# Mapping an Antibody Interface on a Bacterial Pterin Dehydratase

## The target and its site

The target is 4a-hydroxytetrahydrobiopterin dehydratase from an Acidobacteriota bacterium, an enzyme family that helps recycle the pterin cofactor. The binder is an antibody Fv, one heavy and one light variable domain. All structures and binding changes here come from computer prediction; nothing has been measured in a lab.

Target sequence: MTWIEKDNALEREIRTPDFLSAFNLVSRLVAPAEALNHHPDVAFGWGYVRIRLTTHDAGGLTDKDRTLAARIDEAIKPFAG

Starting binder: VH: QVQLLESGAELARPGASVKLSCKASGYTFTLYSIQWVRQRPGQGLEWIGAIYSLIGFTRYSQKFKGKATLTADTSSSTASMQLSSLASEDSAVYYCARGDSFLDYWGQGTSVTVSS VL: DIQMTQSPSSLSASLGGKVTITCKANQDINKFLAWYQHKPGKGPRLLIYYTDNLDSGISSRFSGSGSGRDYSFSISNLEPEDAATYYCLQVFGKTLTFGGGTKLEIK

Here is the predicted structure of the unmutated complex.
């Protein structure tokens, strides 16, 4: 699965095999978000992680969102889908 | 780059215990599990269990419950597996691997030989 | 327990040829399946994850497909270095299960 632009945000859903793997994936988002001082909205549960990127102060997408999306893609490998 | 370095070969008597180690480098140790796999002579790969060091959580294959004990030391980025009550059936090459689901980096393997 | 049946257990093929290996699970595993190459004296190498995604640096001569319980792996344009044992691995749920392996010889 790849990032989808929707409602002035980038969204990605990643399927995981259980809740523990979803939690571990979310933990990998912390470092890139802190490094860029730009943070995602994240929801997760058994079998999924959903990530939403937008720039709240700008009311929509900025280059910060696209940069963070790329950093997140690297951090969550080898998860796919 | 990501590396997993496993401890050296072990020779043991039946009934003894051995402790195998797996030192990780090139990534943040707590963000991935360490999983253990064995291969007996002439046979395929068997999953033993996994340790998630961030939260101190372990999972074991039913076959290896009571046989294998997984631990991790986050300060040294080292995972360990103790094999207890060794028998000839435990003679195998033991691998550690990184991952949560898919195992993307593997160690070189540690040979354990149990001889009477 | 999820069981994986891998076929065939061994095969021989010629340089430049193509081979296909299959794995069947005893329940749906929702594409949570990977393929590994294993050569003596080395750790296994991840080739394909989540059914059909090539790992970084893996040749596009390797491919995977499948869904539900039935999965396939192919190597096209065989090279001498493809001689190895190949394993599928299911990673659905709490436990992991390897297939029995397929030893590939290049003649």
């Amino acid at each position: 699965m790849t990032w989808i632009e929707k409602d002035n945000a980038l969204e990605r859903e990643i399927r995981t095999p259980d809740f523990l793997s979803a939690f571990n994936l979310v933990s990998r988002l912390v470092a890139p978000a802190e490094a860029l001082n730009h943070h995602p909205d994240v929801a997760f549960g058994w079998g999924y992680v959903r990530i939403r990127l937008t720039t709240h102060d700008a009311g929509g997408l900025t280059d910060k969102d696209r940069t963070l999306a790329a950093r997140i893609d690297e951090a969550i490998k080898p998860f796919a889908g | 780059q990501v590396q997993l370095l496993e401890s050296g070969a072990e020779l043991a008597r039946p009934g003894a215990s051995v402790k195998l180690s797996c030192k990780a480098s090139g990534y943040t140790f707590t963000l991935y599990s360490i999983q253990w796999v064995r291969q007996r002579p002439g046979q395929g790969l068997e999953w033993i269990g996994a340790i998630y060091s961030l939260i101190g959580f372990t999972r074991y294959s039913q076959k290896f419950k009571g046989k294998a004990t997984l631990t991790a030391d986050t300060s040294s980025s080292t995972a360990s597996m103790q094999l207890s009550s060794l028998a000839s059936e435990d003679s195998a090459v033991y691998y550690c691997a990184r991952g949560d689901s898919f195992l993307d980096y593997w160690g070189q393997g540690t040979s354990v030989t149990v001889s009477s | 327990d999820i069981q994986m049946t891998q076929s065939p257990s061994s095969l021989s093929a010629s340089l430049g040829g193509k081979v296909t290996i299959t794995c069947k699970a005893n329940q749906d595993i929702n594409k949570f399946l990977a393929w590994y190459q294993h050569k003596p004296g080395k750790g296994p190498r991840l080739l394909i994850y989540y059914t059909d995604n090539l790992d970084s640096g893996i040749s596009s001569r390797f491919s995977g497909s499948g869904s539900g319980r039935d999965y396939s792996f192919s190597i096209s344009n065989l090279e001498p270095e493809d001689a190895a044992t190949y394993y599928c691995l299911q990673v659905f749920g709490k436990t992991l299960t390897f297939g029995g392996g397929t030893k590939l010889e290049i003649k």

Residues are numbered sequentially along each chain as shown. The site on the target combines a helix carrying L20, F23, N24 and R28, the neighboring stretch from R15 to D18, a loop holding W46, and a tail segment from K77 to A80. It is largely greasy, with charges at R15, D18, R28 and K77. In the starting model, the heavy chain covers the helix, while the light chain leans on R15 to P17, W46 and the tail.

## Heavy-chain loops over R28 and L20

The first candidate carries heavy Y32R. In the starting design, the current lead, Y32 in CDR-H1 rests its ring against target R28. The complex between the target and the Y32R variant is predicted to bind about as tightly as the current lead, which stays in place. R32 still touches R28, now with like charges close together, and nearby heavy L31, L54 and D100 each lose a contact. These losses might be expected to cost something, so the contacts don't explain the even result.

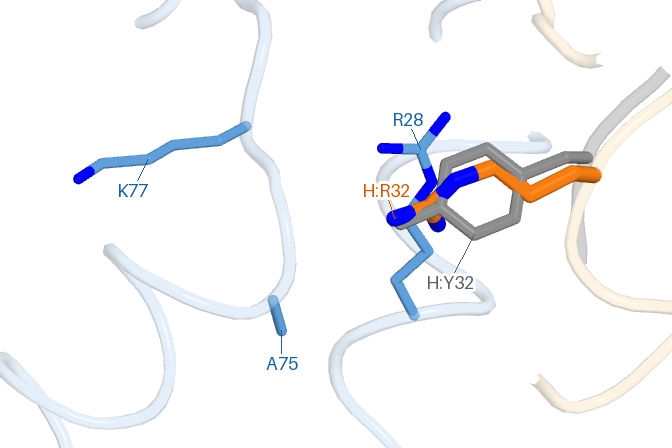
Heavy Y32R near target residues R28, A75 and K77, with the old side chain in gray, the new one in orange and the target in blue. Each close-up shows one of several predicted models, with close polar atoms joined by dashes; a bond that most other predictions lack is treated as absent in the text.

The next candidate combines heavy F57V with light N30R and N53K. Heavy F57 in CDR-H2 sits against target L20; light N30 has no steady contact, and light N53 only grazes A80. Applied to this binder, the trio is predicted to be roughly neutral for binding, and it is not carried forward. V57 still covers L20, R30 brushes W46, and K53 touches nothing steadily. Valine is smaller than phenylalanine but also nonpolar, which probably helps it keep the greasy contact.

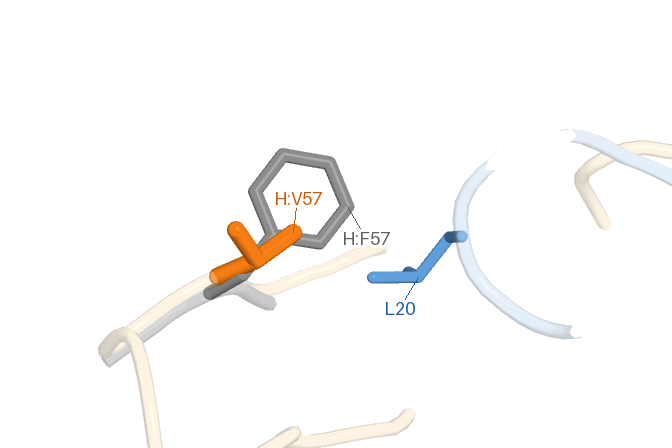
Heavy F57V beside target residue L20.

## Light-chain positions 96 and 49

Light L96, in CDR-L3, has no steady target contact in the current lead. The candidate here is L96R. Its predicted affinity, set against the current lead, comes out ahead, and R96 is carried forward. The arginine makes no steady contact of its own in this model; the one recorded gain is heavy F102 resting on target F79. The contacts leave the improvement largely unexplained.

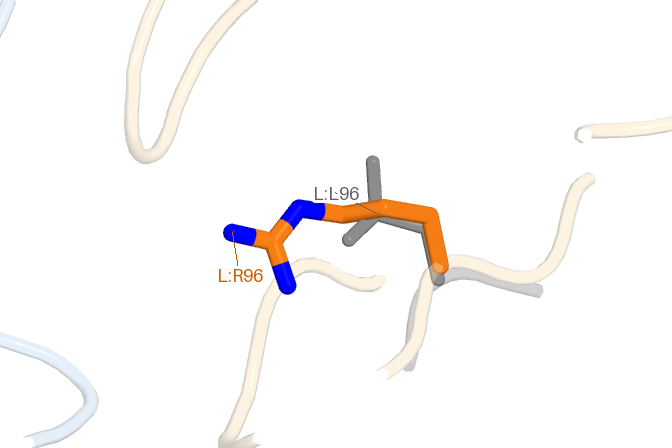
Light L96R, with no target residue close enough to be drawn.

Light Y49 is a framework residue whose ring lies against target P78 and F79. The mutation is Y49E. For this variant, predicted binding to the target probably deteriorates, so Y49 stays. E49 keeps P78 but loses F79, and heavy D100, F102 and D104 also lose contacts. A charged acid is likely a poorer partner than an aromatic ring for this greasy surface.

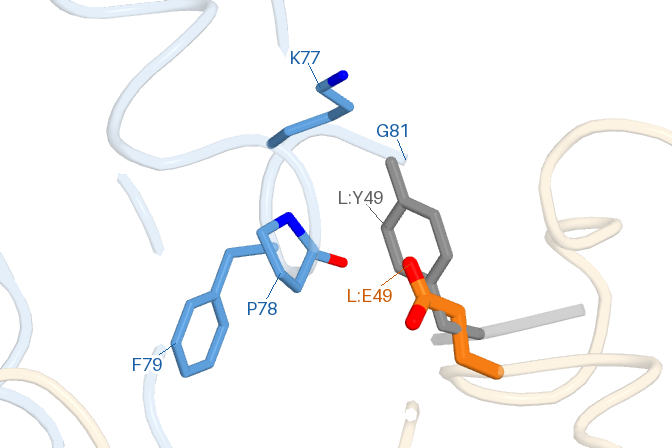
Light Y49E near target residues K77, P78, F79 and G81.

## Both chains around L20, R15 and D18

This candidate joins heavy Y52F with light K31E and F32M. Heavy Y52 covers target L20, light F32 covers R15, T16 and P17, and light K31 has no steady contact. Following these mutations, the modelled complex shows strongly impaired binding, and the current lead remains. The model settles on no trustworthy placement for the variant, so there are no new contacts to interpret and no single mutation can be blamed.

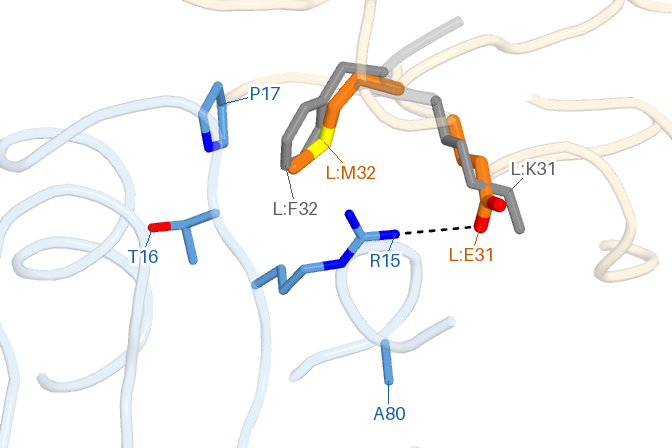
Light F32M and K31E near target residues R15, T16, P17 and A80.

Heavy R59, in CDR-H2, forms a salt bridge with target D18 and also lies against L20. The mutation is R59L. The complex with this variant is predicted to bind less tightly than the current lead, which keeps R59. L59 only skims L20, and the salt bridge is gone. Leucine carries no charge to offer D18, the likeliest reason for the loss.

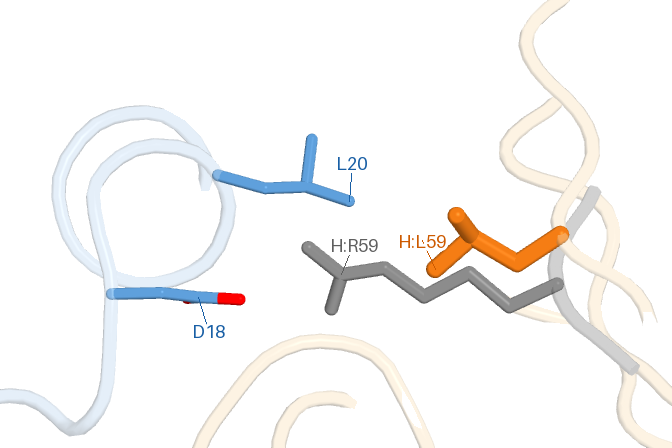
Heavy R59L near target residues D18 and L20.

Three mutations come together next: heavy S33A and S101A, and light K31E. Heavy S101 touches target P17, while heavy S33 and light K31 have no steady contact. Applied to this binder, the set is predicted to be beneficial, and all three are carried forward. E31 now pairs its negative charge with R15, and the backbone of light N30 gains a hydrogen bond to the same residue. A101 touches P17 and F79 only lightly, and heavy L54 loses F23. The new charge pairing is a plausible contributor, but the mutations are not separated.

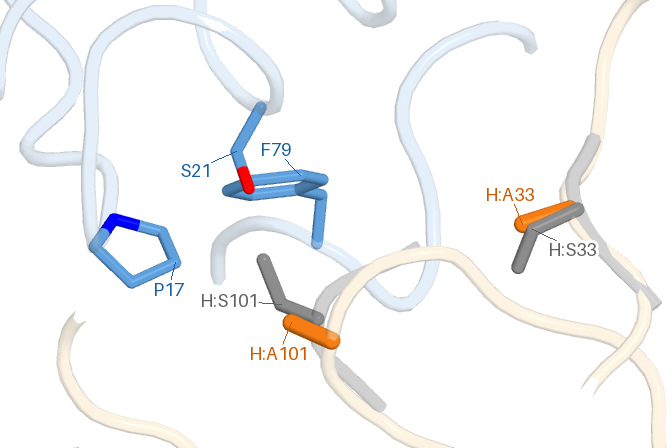
Heavy S101A and S33A near target residues P17, S21 and F79.

The following candidate carries heavy Y52F, I55V and F57M with light F32M. Heavy Y52 and F57 sit on target L20, I55 sits on F23, and light F32 spans R15, T16 and P17. The predicted affinity comes out ahead of the current lead, and all four mutations are kept. F52 and M57 still cover L20, and V55 still covers F23. M32 holds R15 and T16 but drops P17, while light Y50 exchanges a hydrogen bond to R15 for one to that residue's backbone and gains F79. The replacements are all nonpolar, which probably lets them keep the greasy contacts, though none can be credited alone. Y52F and F32M also appeared in the candidate without a trustworthy placement, so their effect seems to depend on their company.

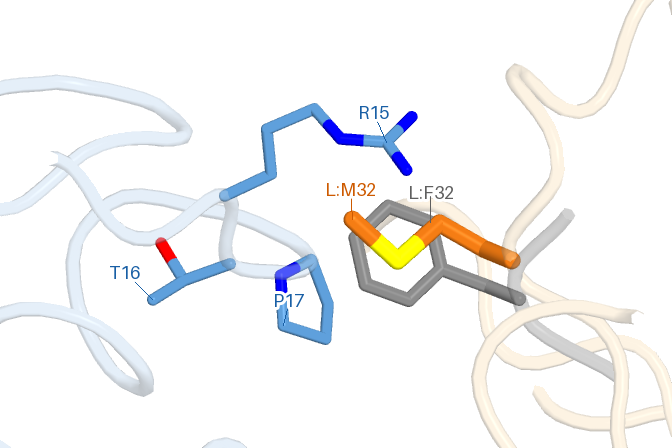
Light F32M near target residues R15, T16 and P17.

## Light-chain loops near G81 and W46

Light N53, in CDR-L2, only grazes target M1 and G81. The mutation is N53K, now on its own. Binding to the target probably persists unchanged in the prediction, and N53 stays. K53 has no steady contact, and a position that touches so little would be expected to matter little.

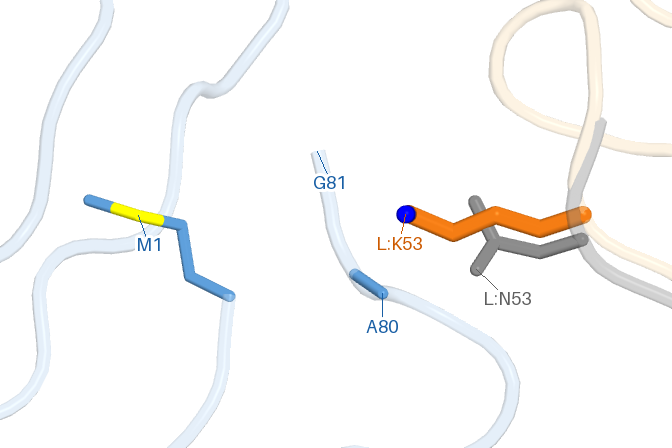
Light N53K near target residues M1, A80 and G81.

Light G93, in CDR-L3, shares a backbone-to-backbone hydrogen bond with target P17. The mutation is G93D. Following it, the modelled complex shows impaired binding, so the glycine is retained. The hydrogen bond survives, D93 adds contact with W46, and light M32 regains P17. However, D93 also sits close to D18, and repulsion between the two negative charges may outweigh those gains.

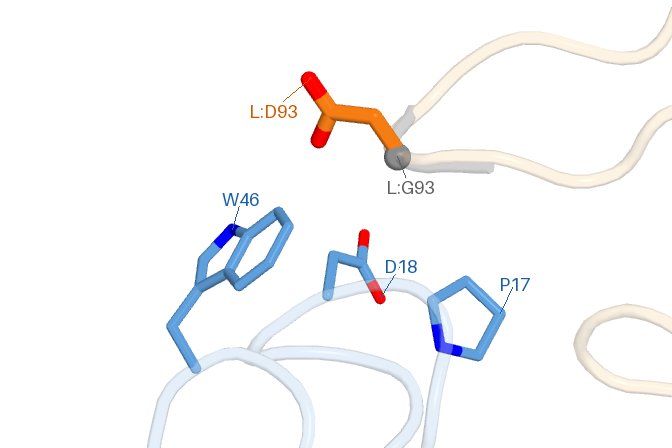
Light G93D near target residues P17, D18 and W46.

## The helix face and the tail segment

This candidate combines heavy T30S, F52N and V55L. Heavy T30 brushes target N24, F52 covers L20, and V55 covers F23. The complex with this variant is predicted to bind far less tightly than the current lead, which is unchanged. N52 touches L20 and adds a hydrogen bond to N24, and L55 keeps F23, but S30 loses its light touch and heavy M57 comes off L20. Polar asparagine may suit greasy L20 less well than phenylalanine, though the three mutations are not separated.

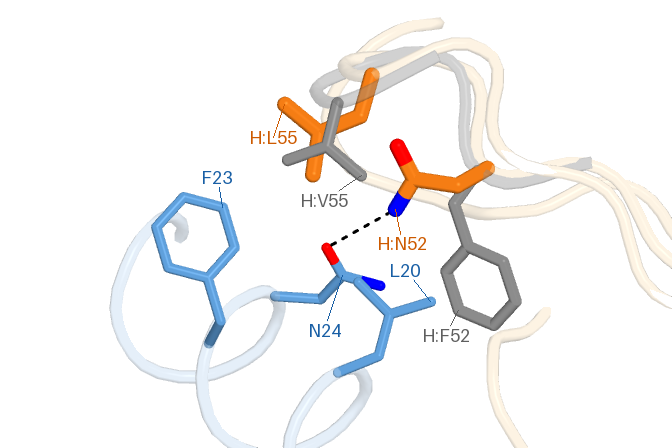
Heavy F52N and V55L near target residues L20, F23 and N24.

Four mutations arrive together: heavy A101L, and light N30D, Y49M and G93E. Heavy A101 rests on target P17, and the backbone of light N30 hydrogen-bonds to R15. Light Y49 covers P78 and F79 while its side chain bonds to the backbone of P78, and G93 holds its backbone bond to P17. Applied to this binder, the group is predicted to be highly detrimental, and none is kept. The model gives no reliable placement, so the contacts cannot say which change does the harm.

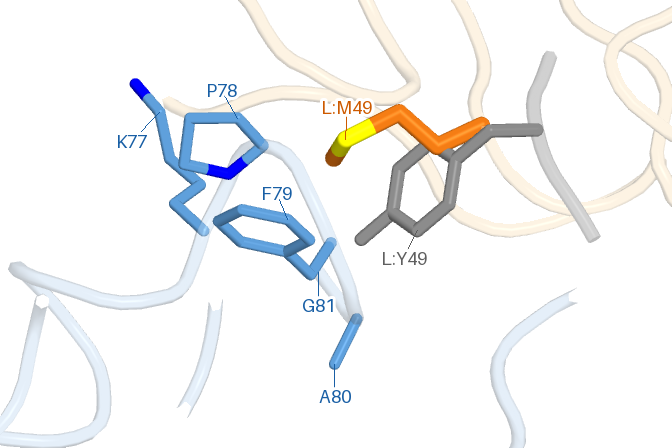
Light Y49M near target residues K77, P78, F79, A80 and G81.

Heavy D104, in CDR-H3, lightly touches target K77 and P78. The mutation is D104L. Its predicted affinity comes out ahead of the current lead, and L104 is carried forward. L104 makes no steady contact. Losing an acid beside K77 might be expected to hurt, so the contacts do not explain this gain.

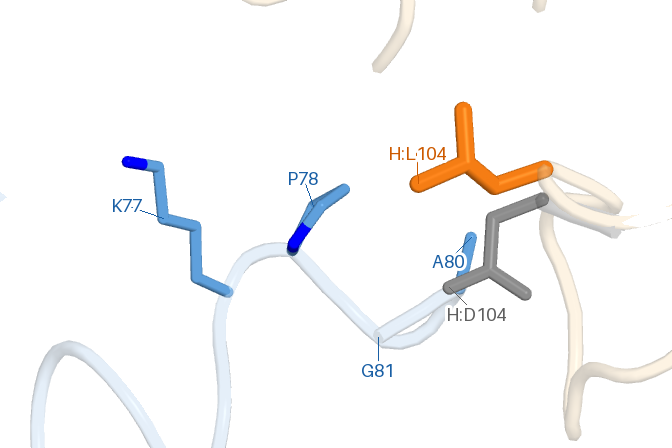
Heavy D104L near target residues K77, P78, A80 and G81.

## Contacts to N24, R28 and R15

The next candidate carries heavy L54G and D100E with light E31K and M32F. Heavy L54 skims target F23, N24 and S27; D100 bonds to N24 and forms a salt bridge with R28. Light E31 pairs with R15, and M32 covers T16 and P17. For this variant, predicted binding probably deteriorates sharply, and the current lead stands. E100 keeps D100's contacts and F32 adds R15, but G54 and K31 hold nothing steadily. Contacts from heavy A101 to P17 and from light N30 and Y50 to R15 also disappear. Replacing E31 with a positive lysine removes the charge match with R15, a likely part of the loss, but not an isolated one.

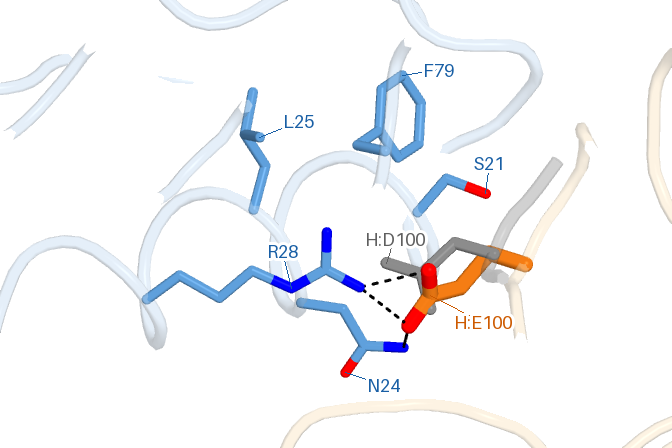
Heavy D100E near target residues S21, N24, L25, R28 and F79.

Light N30, in CDR-L1, reaches target R15 through its backbone. The mutation is N30R. Following it, the modelled complex shows essentially unchanged binding, and N30 remains. The hydrogen bond persists, plausibly because it does not rely on the side chain.

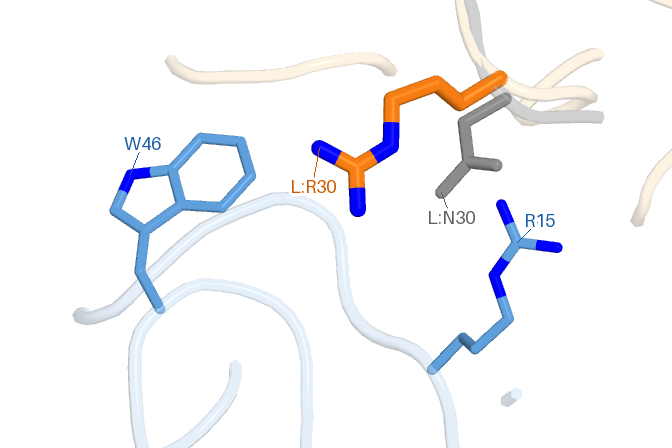
Light N30R near target residues R15 and W46.

Heavy S53, in CDR-H2, has no steady target contact. The mutation is S53P. The complex with this variant is predicted to bind about as tightly as the current lead, which keeps S53. P53 also touches nothing steadily. The backbone of heavy L31 gains a hydrogen bond to N24, and A101 gains F79, yet these extras bring no clear predicted benefit.

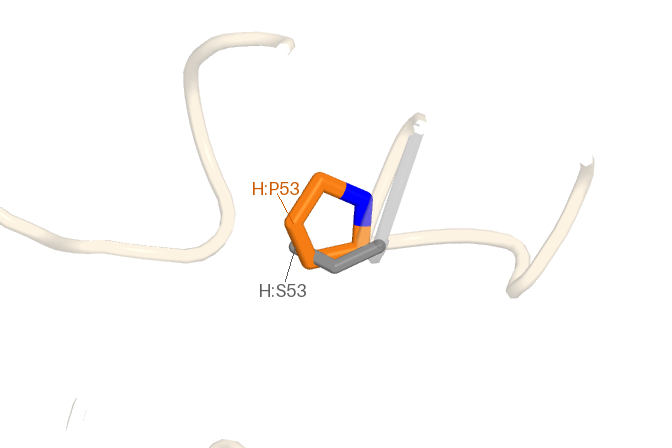
Heavy S53P, with no target residue close enough to be drawn.

## Glycines in the third loops

Light G93 returns with a smaller change, G93A. In the current lead, its backbone still bonds to the backbone of target P17. Applied to this binder, G93A is predicted to be strongly detrimental, and G93 stays. The hydrogen bond disappears, along with the light E31 salt bridge to R15 and the light F92 contact with W46. Even a small side chain may be poorly accommodated here.

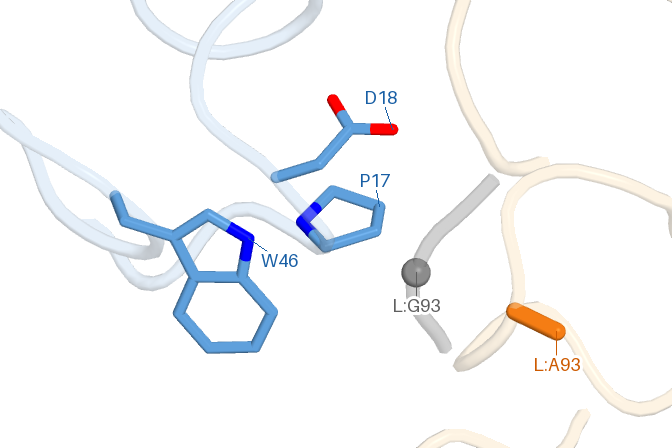
Light G93A near target residues P17, D18 and W46.

Heavy G99, in CDR-H3, has no steady target contact. The mutation is G99Y. Its predicted affinity comes out far behind the current lead, so G99 is retained. Y99 gains P78, but neighboring D100 loses both its hydrogen bond to N24 and its packing there. The bulky ring may disturb the loop that positions D100.

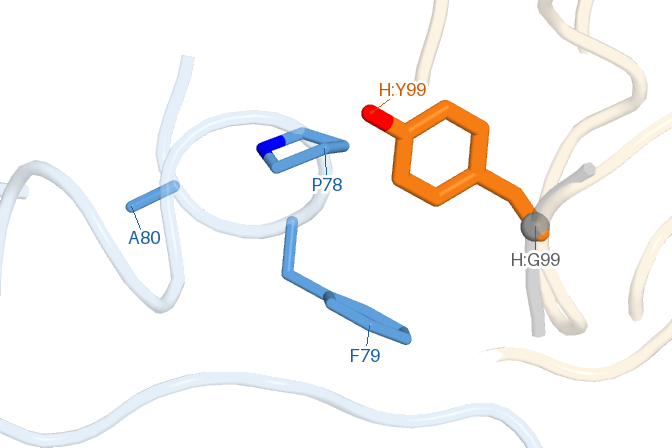
Heavy G99Y near target residues P78, F79 and A80.

## The assembled interface

The best design overall is the D104L candidate, which also carries heavy S33A, Y52F, I55V, F57M and S101A, and light K31E, F32M and L96R. It is predicted to bind far better than the starting design, and its modelled interface is confident.

Final binder: VH: QVQLLESGAELARPGASVKLSCKASGYTFTLYAIQWVRQRPGQGLEWIGAIFSLVGMTRYSQKFKGKATLTADTSSSTASMQLSSLASEDSAVYYCARGDAFLLYWGQGTSVTVSS VL: DIQMTQSPSSLSASLGGKVTITCKANQDINEMLAWYQHKPGKGPRLLIYYTDNLDSGISSRFSGSGSGRDYSFSISNLEPEDAATYYCLQVFGKTRTFGGGTKLEIK

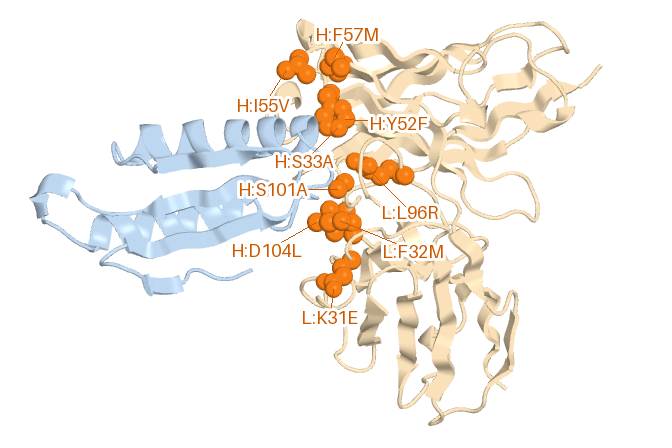
The whole final complex, with the target in pale blue, the binder in pale orange and the side chains that differ from the start as orange spheres.

## What this target wants from a binder

The predictions favor nonpolar side chains from heavy positions 52, 55 and 57 over target L20 and F23. Phenylalanine, valine and methionine serve there in the final design, although these positions were never tested singly. Heavy R59 has clearer support: its positive charge answers D18, and leucine is predicted to be worse.

Heavy D100 links N24 and R28 in the final model. Glutamate keeps those contacts, but only in a failed combination, so its own effect is unknown. Light E31 offers a sensible charge match for R15, with the same caution about combined mutations.

The predictions also favor keeping light Y49 against the tail, glycine at light 93 and glycine at heavy 99. At light 93, both alanine and aspartate lower predicted binding on their own. Light R96 and heavy L104 help in the predictions for reasons their contacts do not show. Heavy 32 and 53 and light 30 and 53 tolerate the single changes tried, so they look like weaker places to seek gains.

What to avoid, on this evidence, is acid at light 49 or near D18, loss of the charge at heavy 59, and bulk at heavy 99. A new contact is not enough if it disturbs those already in place.